Q: How does a small helical binder grip a surface where leucine and tyrosine side chains lie among charged ones? It has to cover the greasy parts without stranding the polar groups. The target here is a bacterial LysR substrate-binding domain-containing protein, and the binder is a 74-residue minibinder.

Target sequence: MLLESLPAAEMIQAGIDDLGRGVESVPALLVSIGAPRLRRLGLPIPDATIPHPELRLYEILRRESPDAAHSKYNALIRRLVSFERAAECAR

Starting binder: SEEELSELLDEARSIKDGVEDEEDPEELKKRASDLKKKIEKFAKKNSNPVQIEFLKNQYDNIRESIKILIAAQN

Predicted structure:
């Protein structure tokens, strides 16, 4: 199975691209959160790190959606983990 | 304070990684309990409600994930 066909693959690729450009987007923060596992899966994750990417992601969501920040944060993490697990199975 | 926040975030991540790696749930529970105490101590010294809110949510997520791990082993 091609990684490109997995759910959230476009978001993961966007995050890789944004990290490489130094852009701290939501996708970049998610990729930074998952970087150790994504690298073990063979994805070309830039070595640059965002300090405390989980907290930074939550801060963005809290500012944009104060009443839904927690649920949106958990939903994004679940998409990341789901991608990682699907990619692990497709190897 | 920034160092303390960083240490709490790193420990939370380490415990979550331990759950993913199916480490001993009793050790994970002990680490989670210690983390909770440290978060409560941090909350007394700090006024940043977003940081405190996030840390407490991370603890809640850790506790649930350990509970699921234990259930999966039984």
């Amino acid at each position: 199975m091609l990684l490109e066909s997995l759910p959230a693959a476009e978001m993961i690729q966007a995050g890789i691209d944004d990290l490489g450009r130094g852009v701290e987007s939501v996708p970049a923060l998610l990729v930074s959160i998952g970087a150790p596992r994504l690298r073990r899966l063979g994805l070309p994750i830039p070595d640059a790190t965002i300090p405390h990417p989980e907290l930074r992601l939550y801060e963005i969501l809290r500012r944009e959606s104060p009443d839904a920040a927690h649920s949106k944060y958990n939903a994004l993490i679940r998409r990341l983990v789901s991608f990682e697990r699907a990619a692990e199975c497709a190897r | 304070s920034e160092e303390e926040l960083s240490e709490l975030l790193d420990e939370a991540r380490s415990i979550k990684d331990g759950v993913e790696d199916e480490e001993d749930p009793e050790e994970l529970k002990k680490r989670a309990s210690d983390l909770k105490k440290k978060i409560e101590k941090f909350a007394k010294k700090n006024s940043n409600p977003v940081q405190i809110e996030f840390l407490k949510n991370q603890y809640d997520n850790i506790r649930e994930s350990i509970k699921i791990l234990i259930a999966a082993q039984n």

A: The structures and binding effects are all computed, not measured, and may be mistaken. At the start, the binder's third helix lays Phe54 against target Glu54, Leu55, Tyr58 and Tyr73. Its first helix sets Leu9 against target His52 and Leu55 and supplies several salt bridges. Each variant is compared with the working design, meaning the best so far.

Q: Will methionine in place of Gln51 let the binder engage the target more strongly?

A: No, far less strongly, by prediction. Gln51, on the third helix, rests against target Leu55. Methionine might seem a natural partner for leucine, but the variant has no reliable bound arrangement, so contacts cannot explain the loss.

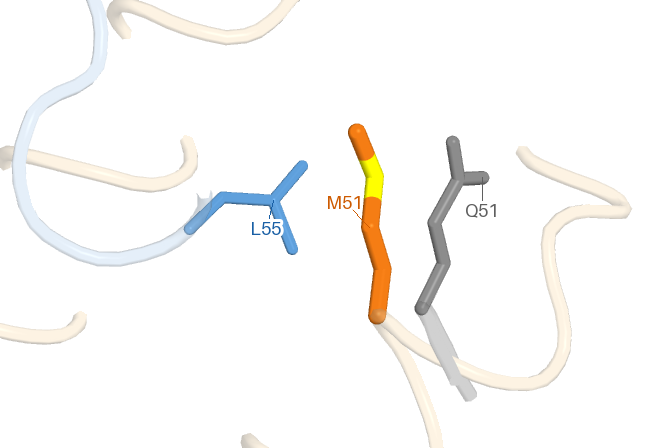
Methionine in place of binder Gln51 near target Leu55, with the old side chain gray, the new one orange and target residues blue. Dashes in these pictures mark polar contacts in a single prediction; only those that persist from model to model count as bonds in the text.

Q: Does tyrosine in place of binder Ser6 bring about stronger binding?

A: No, predicted binding weakens greatly. Serine, on the first helix, only grazes target His52, while tyrosine packs against it. However, binder Leu9 loses that histidine, Lys16 loses its salt bridge to target Glu54, and Gln51 leaves target Leu55. The bulky ring may displace its neighbours.

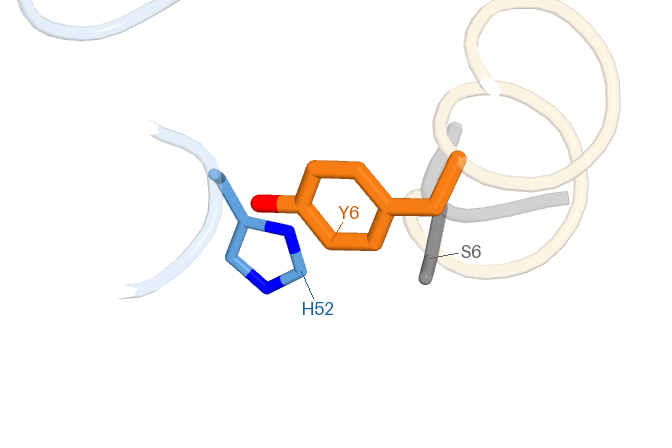
Tyrosine in place of binder Ser6, with target His52.

Q: How do tyrosine in place of binder Lys16 and isoleucine in place of Gln51 change binding?

A: They are predicted to erode it. Tyrosine gives up the salt bridge to target Glu54 and merely brushes target Ile77 and Val81, while isoleucine keeps the contact with target Leu55. Binder Asp21 gains a bridge to target Arg37, apparently too little compensation. Neither swap can be blamed alone.

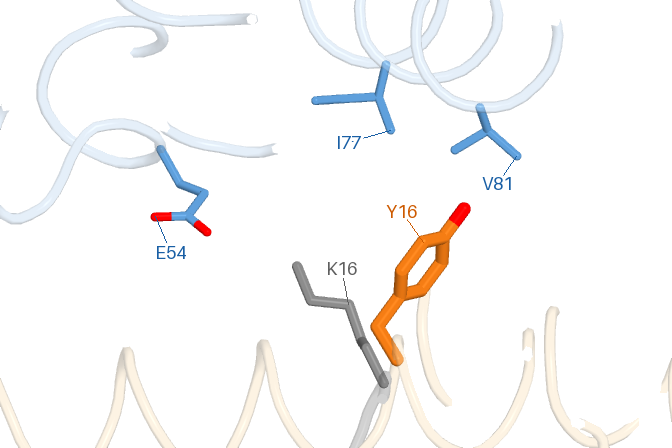
Tyrosine in place of binder Lys16, with target Glu54, Ile77 and Val81.

Q: What happens if we go with tryptophan in place of binder Phe54 and serine in place of Gln58?

A: Modelled binding gets much weaker, and no dependable complex emerges. Phe54 sits amid the target's hydrophobic patch, whereas Gln58 only skims target Glu54 and Tyr73. Tryptophan may be too large, though the swaps are not separated here.

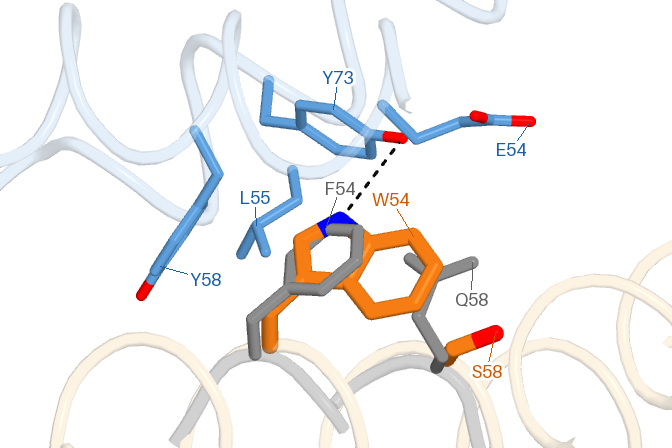
Tryptophan and serine in place of binder Phe54 and Gln58, with target Glu54, Leu55, Tyr58 and Tyr73.

Q: What is the prediction for complex formation with tryptophan in place of binder Glu53?

A: It is predicted to be strongly disfavoured. This third-helix glutamate packs against target Tyr58, hydrogen-bonds to it and pairs with target Arg62. Tryptophan cannot replace the carboxylate, a plausible cause, although its own placement is uncertain.

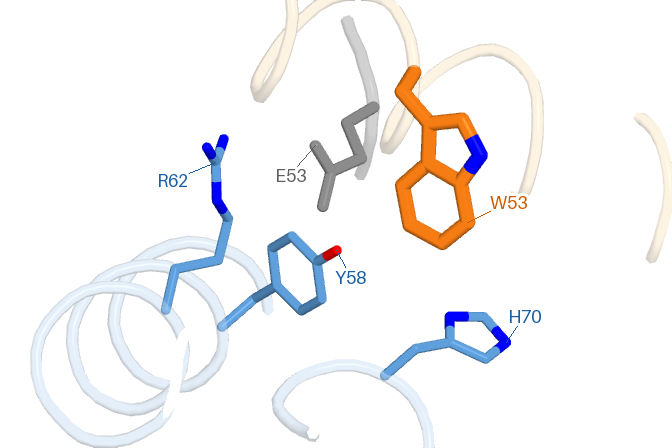
Tryptophan in place of binder Glu53, with target Tyr58, Arg62 and His70.

Q: Does phenylalanine in place of binder Asn57 improve complementarity?

A: Yes, predicted binding improves greatly. Asparagine, on the third helix, touches and hydrogen-bonds to target His70. Phenylalanine reaches target Tyr58, His70, Tyr73 and Asn74, probably filling a largely aromatic hollow. Although binder Lys16 loses its bridge to target Glu54, this variant becomes the working design.

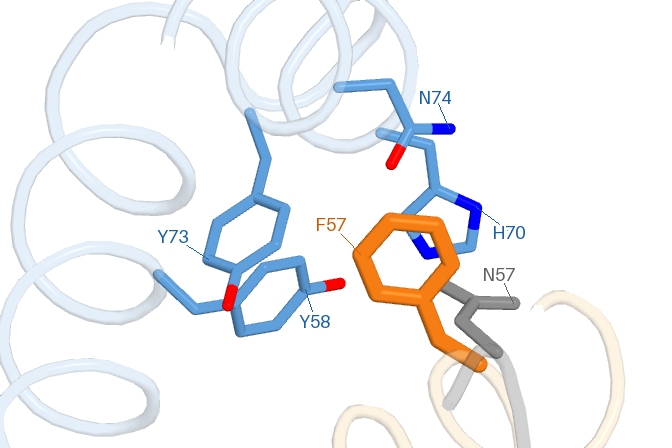
Phenylalanine in place of binder Asn57, with target Tyr58, His70, Tyr73 and Asn74.

Q: Will methionine in place of Phe54 let this binder engage more strongly?

A: No, less strongly, according to the prediction. Methionine meets the same target residues and binder Gln58 gains a hydrogen bond to target Tyr73, but binder Leu9 slips off target Leu55. A flexible chain may fill this space less well than a flat ring.

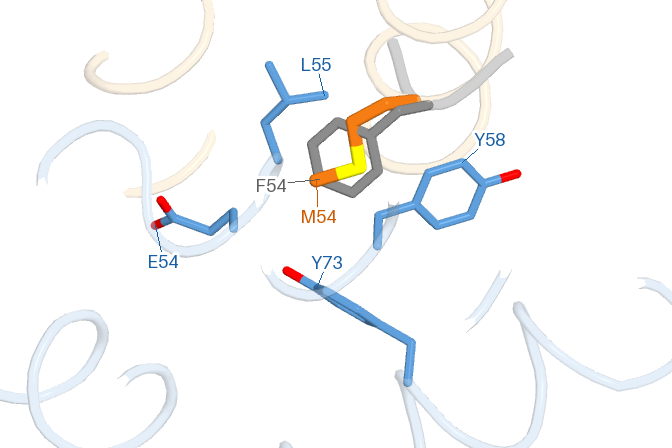
Methionine in place of binder Phe54, with target Glu54, Leu55, Tyr58 and Tyr73.

Q: Does methionine in place of binder Gln58 give stronger binding than the working design?

A: No, computed binding is about the same, so glutamine stays. Its light touch on target Glu54 and Tyr73 gives way to no lasting contact, suggesting that this position contributes little. Binder Glu20 meanwhile switches salt-bridge partners, from target Arg85 to Arg37.

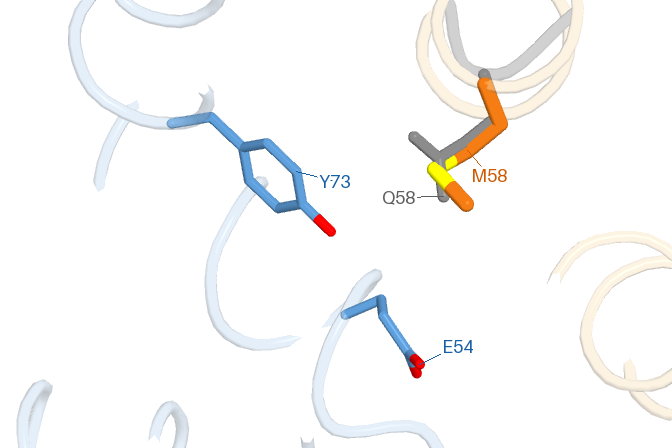
Methionine in place of binder Gln58, with target Glu54 and Tyr73.

Q: Briefly, how does isoleucine in place of binder Val50 change binding?

A: It leaves predicted binding roughly as is. Valine, early in the third helix, lies against target Tyr58, and isoleucine also reaches target Arg62. The extra carbon seems tolerated but unrewarded, and valine is kept.

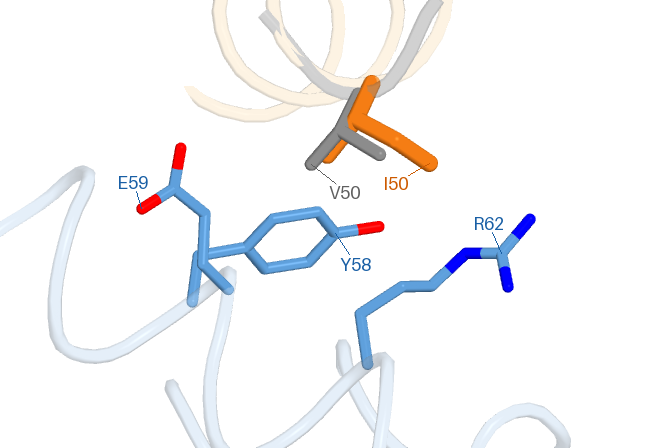
Isoleucine in place of binder Val50, with target Tyr58, Glu59 and Arg62.

Q: What happens with serine in place of binder Leu9 and valine in place of Glu20?

A: Binding is expected to get weaker. Serine abandons the packing against target His52 and Leu55 and just grazes target Glu54. Valine trades a salt bridge with target Arg85 for contact with Arg37. Target Tyr73 loses binder Phe54 but gains a hydrogen bond from Gln58. Losing leucine's hydrophobic cover is a plausible cost, but either swap could contribute.

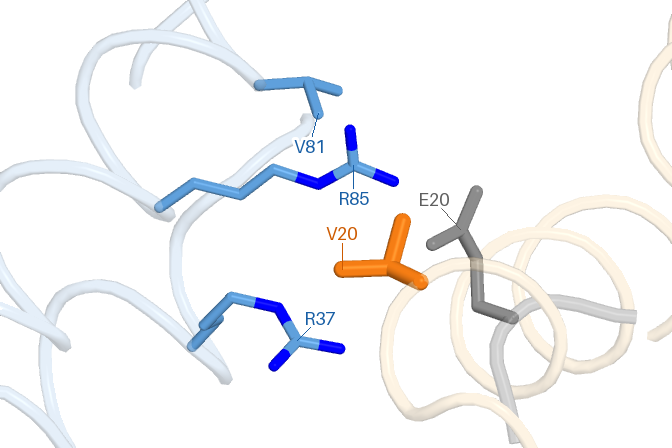
Valine in place of binder Glu20, with target Arg37, Val81 and Arg85.

Q: How should phenylalanine in place of binder Leu9 affect complex formation?

A: It is predicted to be heavily disfavoured. The ring still lies against target His52 and Leu55, and binder Glu2 even gains a hydrogen bond to that histidine. The contacts do not explain this result; leucine's shape may simply fit better.

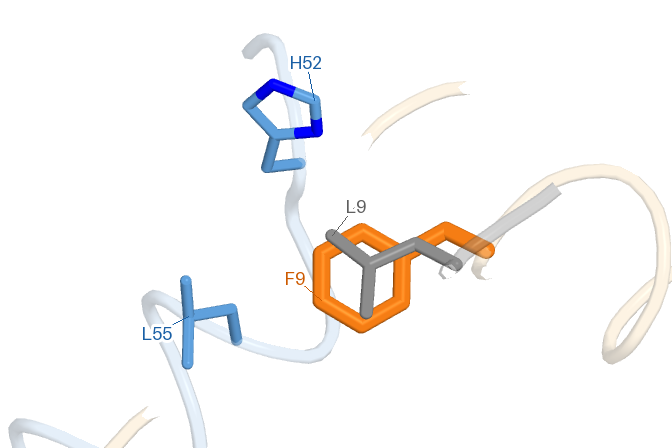
Phenylalanine in place of binder Leu9, with target His52 and Leu55.

Q: Do serine in place of binder Leu9 and valine in place of Phe57 improve complementarity?

A: No, modelled binding worsens sharply. Serine holds no steady contact, and valine keeps target Tyr58, His70 and Tyr73 but misses Asn74. Binder Glu20 loses target Arg85 and sits near the like-charged target Glu84. Target Tyr73 again exchanges binder Phe54 for a hydrogen bond with Gln58. Shrinking both side chains probably loosens both helices' hold.

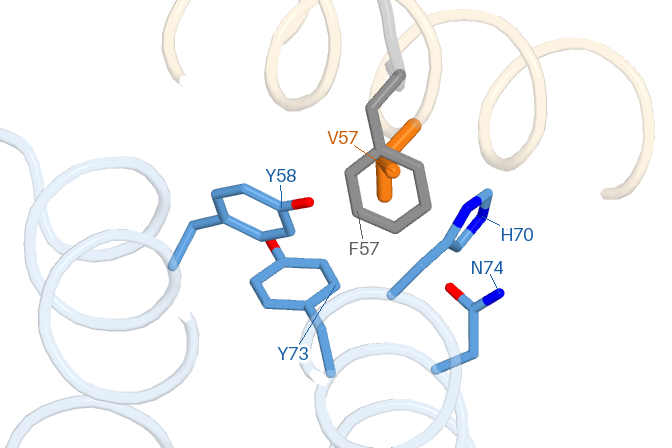
Valine in place of binder Phe57, with target Tyr58, His70, Tyr73 and Asn74.

Q: Will tyrosine in place of Gln51 and serine in place of Phe54 let the binder engage more strongly?

A: No, far less strongly in the prediction. Tyrosine packs against target Leu55, which glutamine now only brushes, but serine retains just a trace of phenylalanine's contacts. Binder Val50 shifts from target Tyr58 to Glu59, while binder Arg13 and Gln58 pick up target Ile33 and Tyr73. These scattered gains seem unable to replace the central ring.

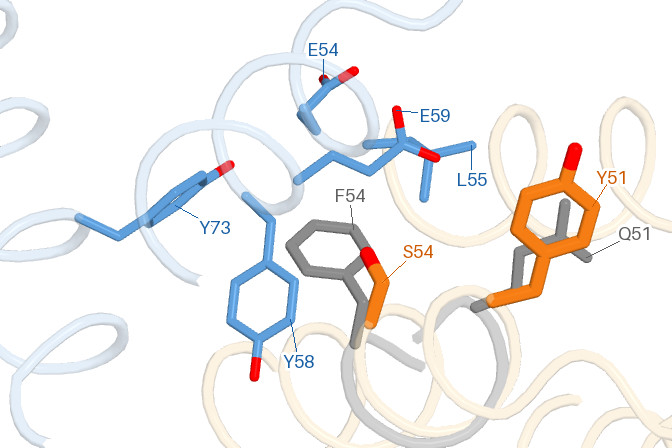
Serine in place of binder Phe54 and tyrosine in place of Gln51, with target Glu54, Leu55, Tyr58, Glu59 and Tyr73.

Q: Does tryptophan in place of binder Arg13 bring about stronger binding?

A: No, computed binding weakens greatly. This first-helix arginine forms a salt bridge with target Glu54. Tryptophan instead leans on target Ile33 and Arg37, and binder Leu9 loses target His52 and Leu55, though binder Glu2 gains a hydrogen bond to the histidine. The charge pair may help seat the helix.

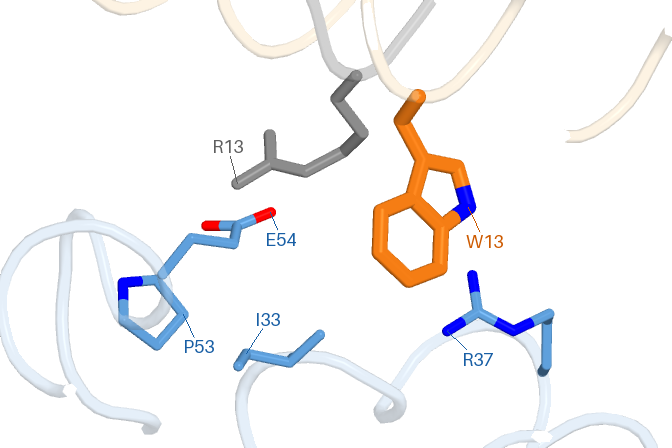
Tryptophan in place of binder Arg13, with target Ile33, Arg37, Pro53 and Glu54.

Q: How do threonine in place of binder Ser6 and glutamine in place of Glu20 change binding?

A: They are predicted to boost it. Threonine keeps the hydrogen bond that serine makes to target His52 in the working design. Glutamine gives up the bridge to target Arg85, packs against target Arg37 and Val81, and hydrogen-bonds to target Glu84. A neutral amide may suit these mixed charges, but neither swap is isolated. Both are carried forward.

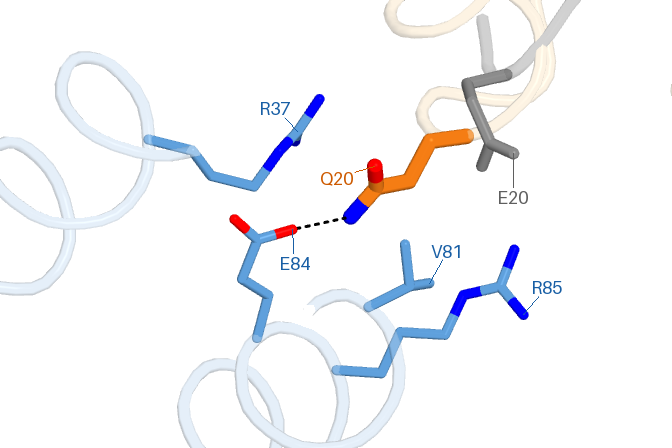
Glutamine in place of binder Glu20, with target Arg37, Val81, Glu84 and Arg85.

Q: What happens if we go with histidine in place of binder Leu9?

A: Predicted binding gets much weaker. Histidine hardly reaches target His52 and Leu55, where leucine sits snugly. A flat, polar ring is probably a poor substitute for a branched hydrocarbon, and leucine stays.

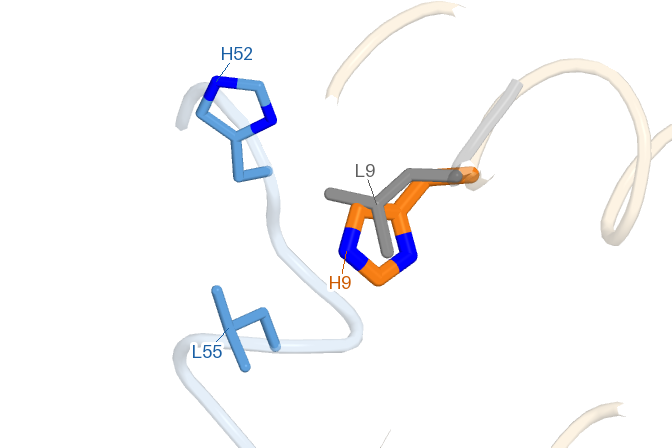
Histidine in place of binder Leu9, with target His52 and Leu55.

Q: Which design comes out best overall?

A: The one with threonine in place of Ser6, glutamine in place of Glu20 and phenylalanine in place of Asn57. It is predicted to bind far better than the start, with a confidently modelled interface.

Final binder: SEEELTELLDEARSIKDGVQDEEDPEELKKRASDLKKKIEKFAKKNSNPVQIEFLKFQYDNIRESIKILIAAQN

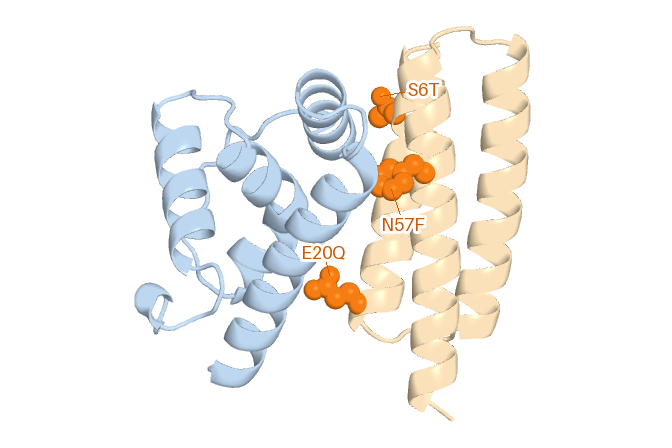
The whole final complex, with the target pale blue, the binder pale orange and side chains that differ from the start as orange spheres.

Q: What does this target want from a binder?

A: The predictions favour phenylalanines at binder positions 54 and 57, against target Tyr58 and Tyr73, and leucine at position 9, against target His52 and Leu55. Around that core they favour matched polar partners: binder Arg13 with target Glu54, and binder Glu53 with target Tyr58 and Arg62. A small hydroxyl side chain at position 6 and a neutral amide at 20 do well together. In the final model, binder Asp17 and Asp21 also pair with target Arg37, and binder Asn61 hydrogen-bonds to target Asn74.

Binder positions 50 and 58 tolerate modest swaps. The predictions argue against replacing Leu9 or Phe54, putting methionine at 51, or placing bulky aromatics at 6, 13 or 53. An added ring seems to pay where it extends the hydrophobic core, and to cost where it disturbs existing packing or removes a charge pair.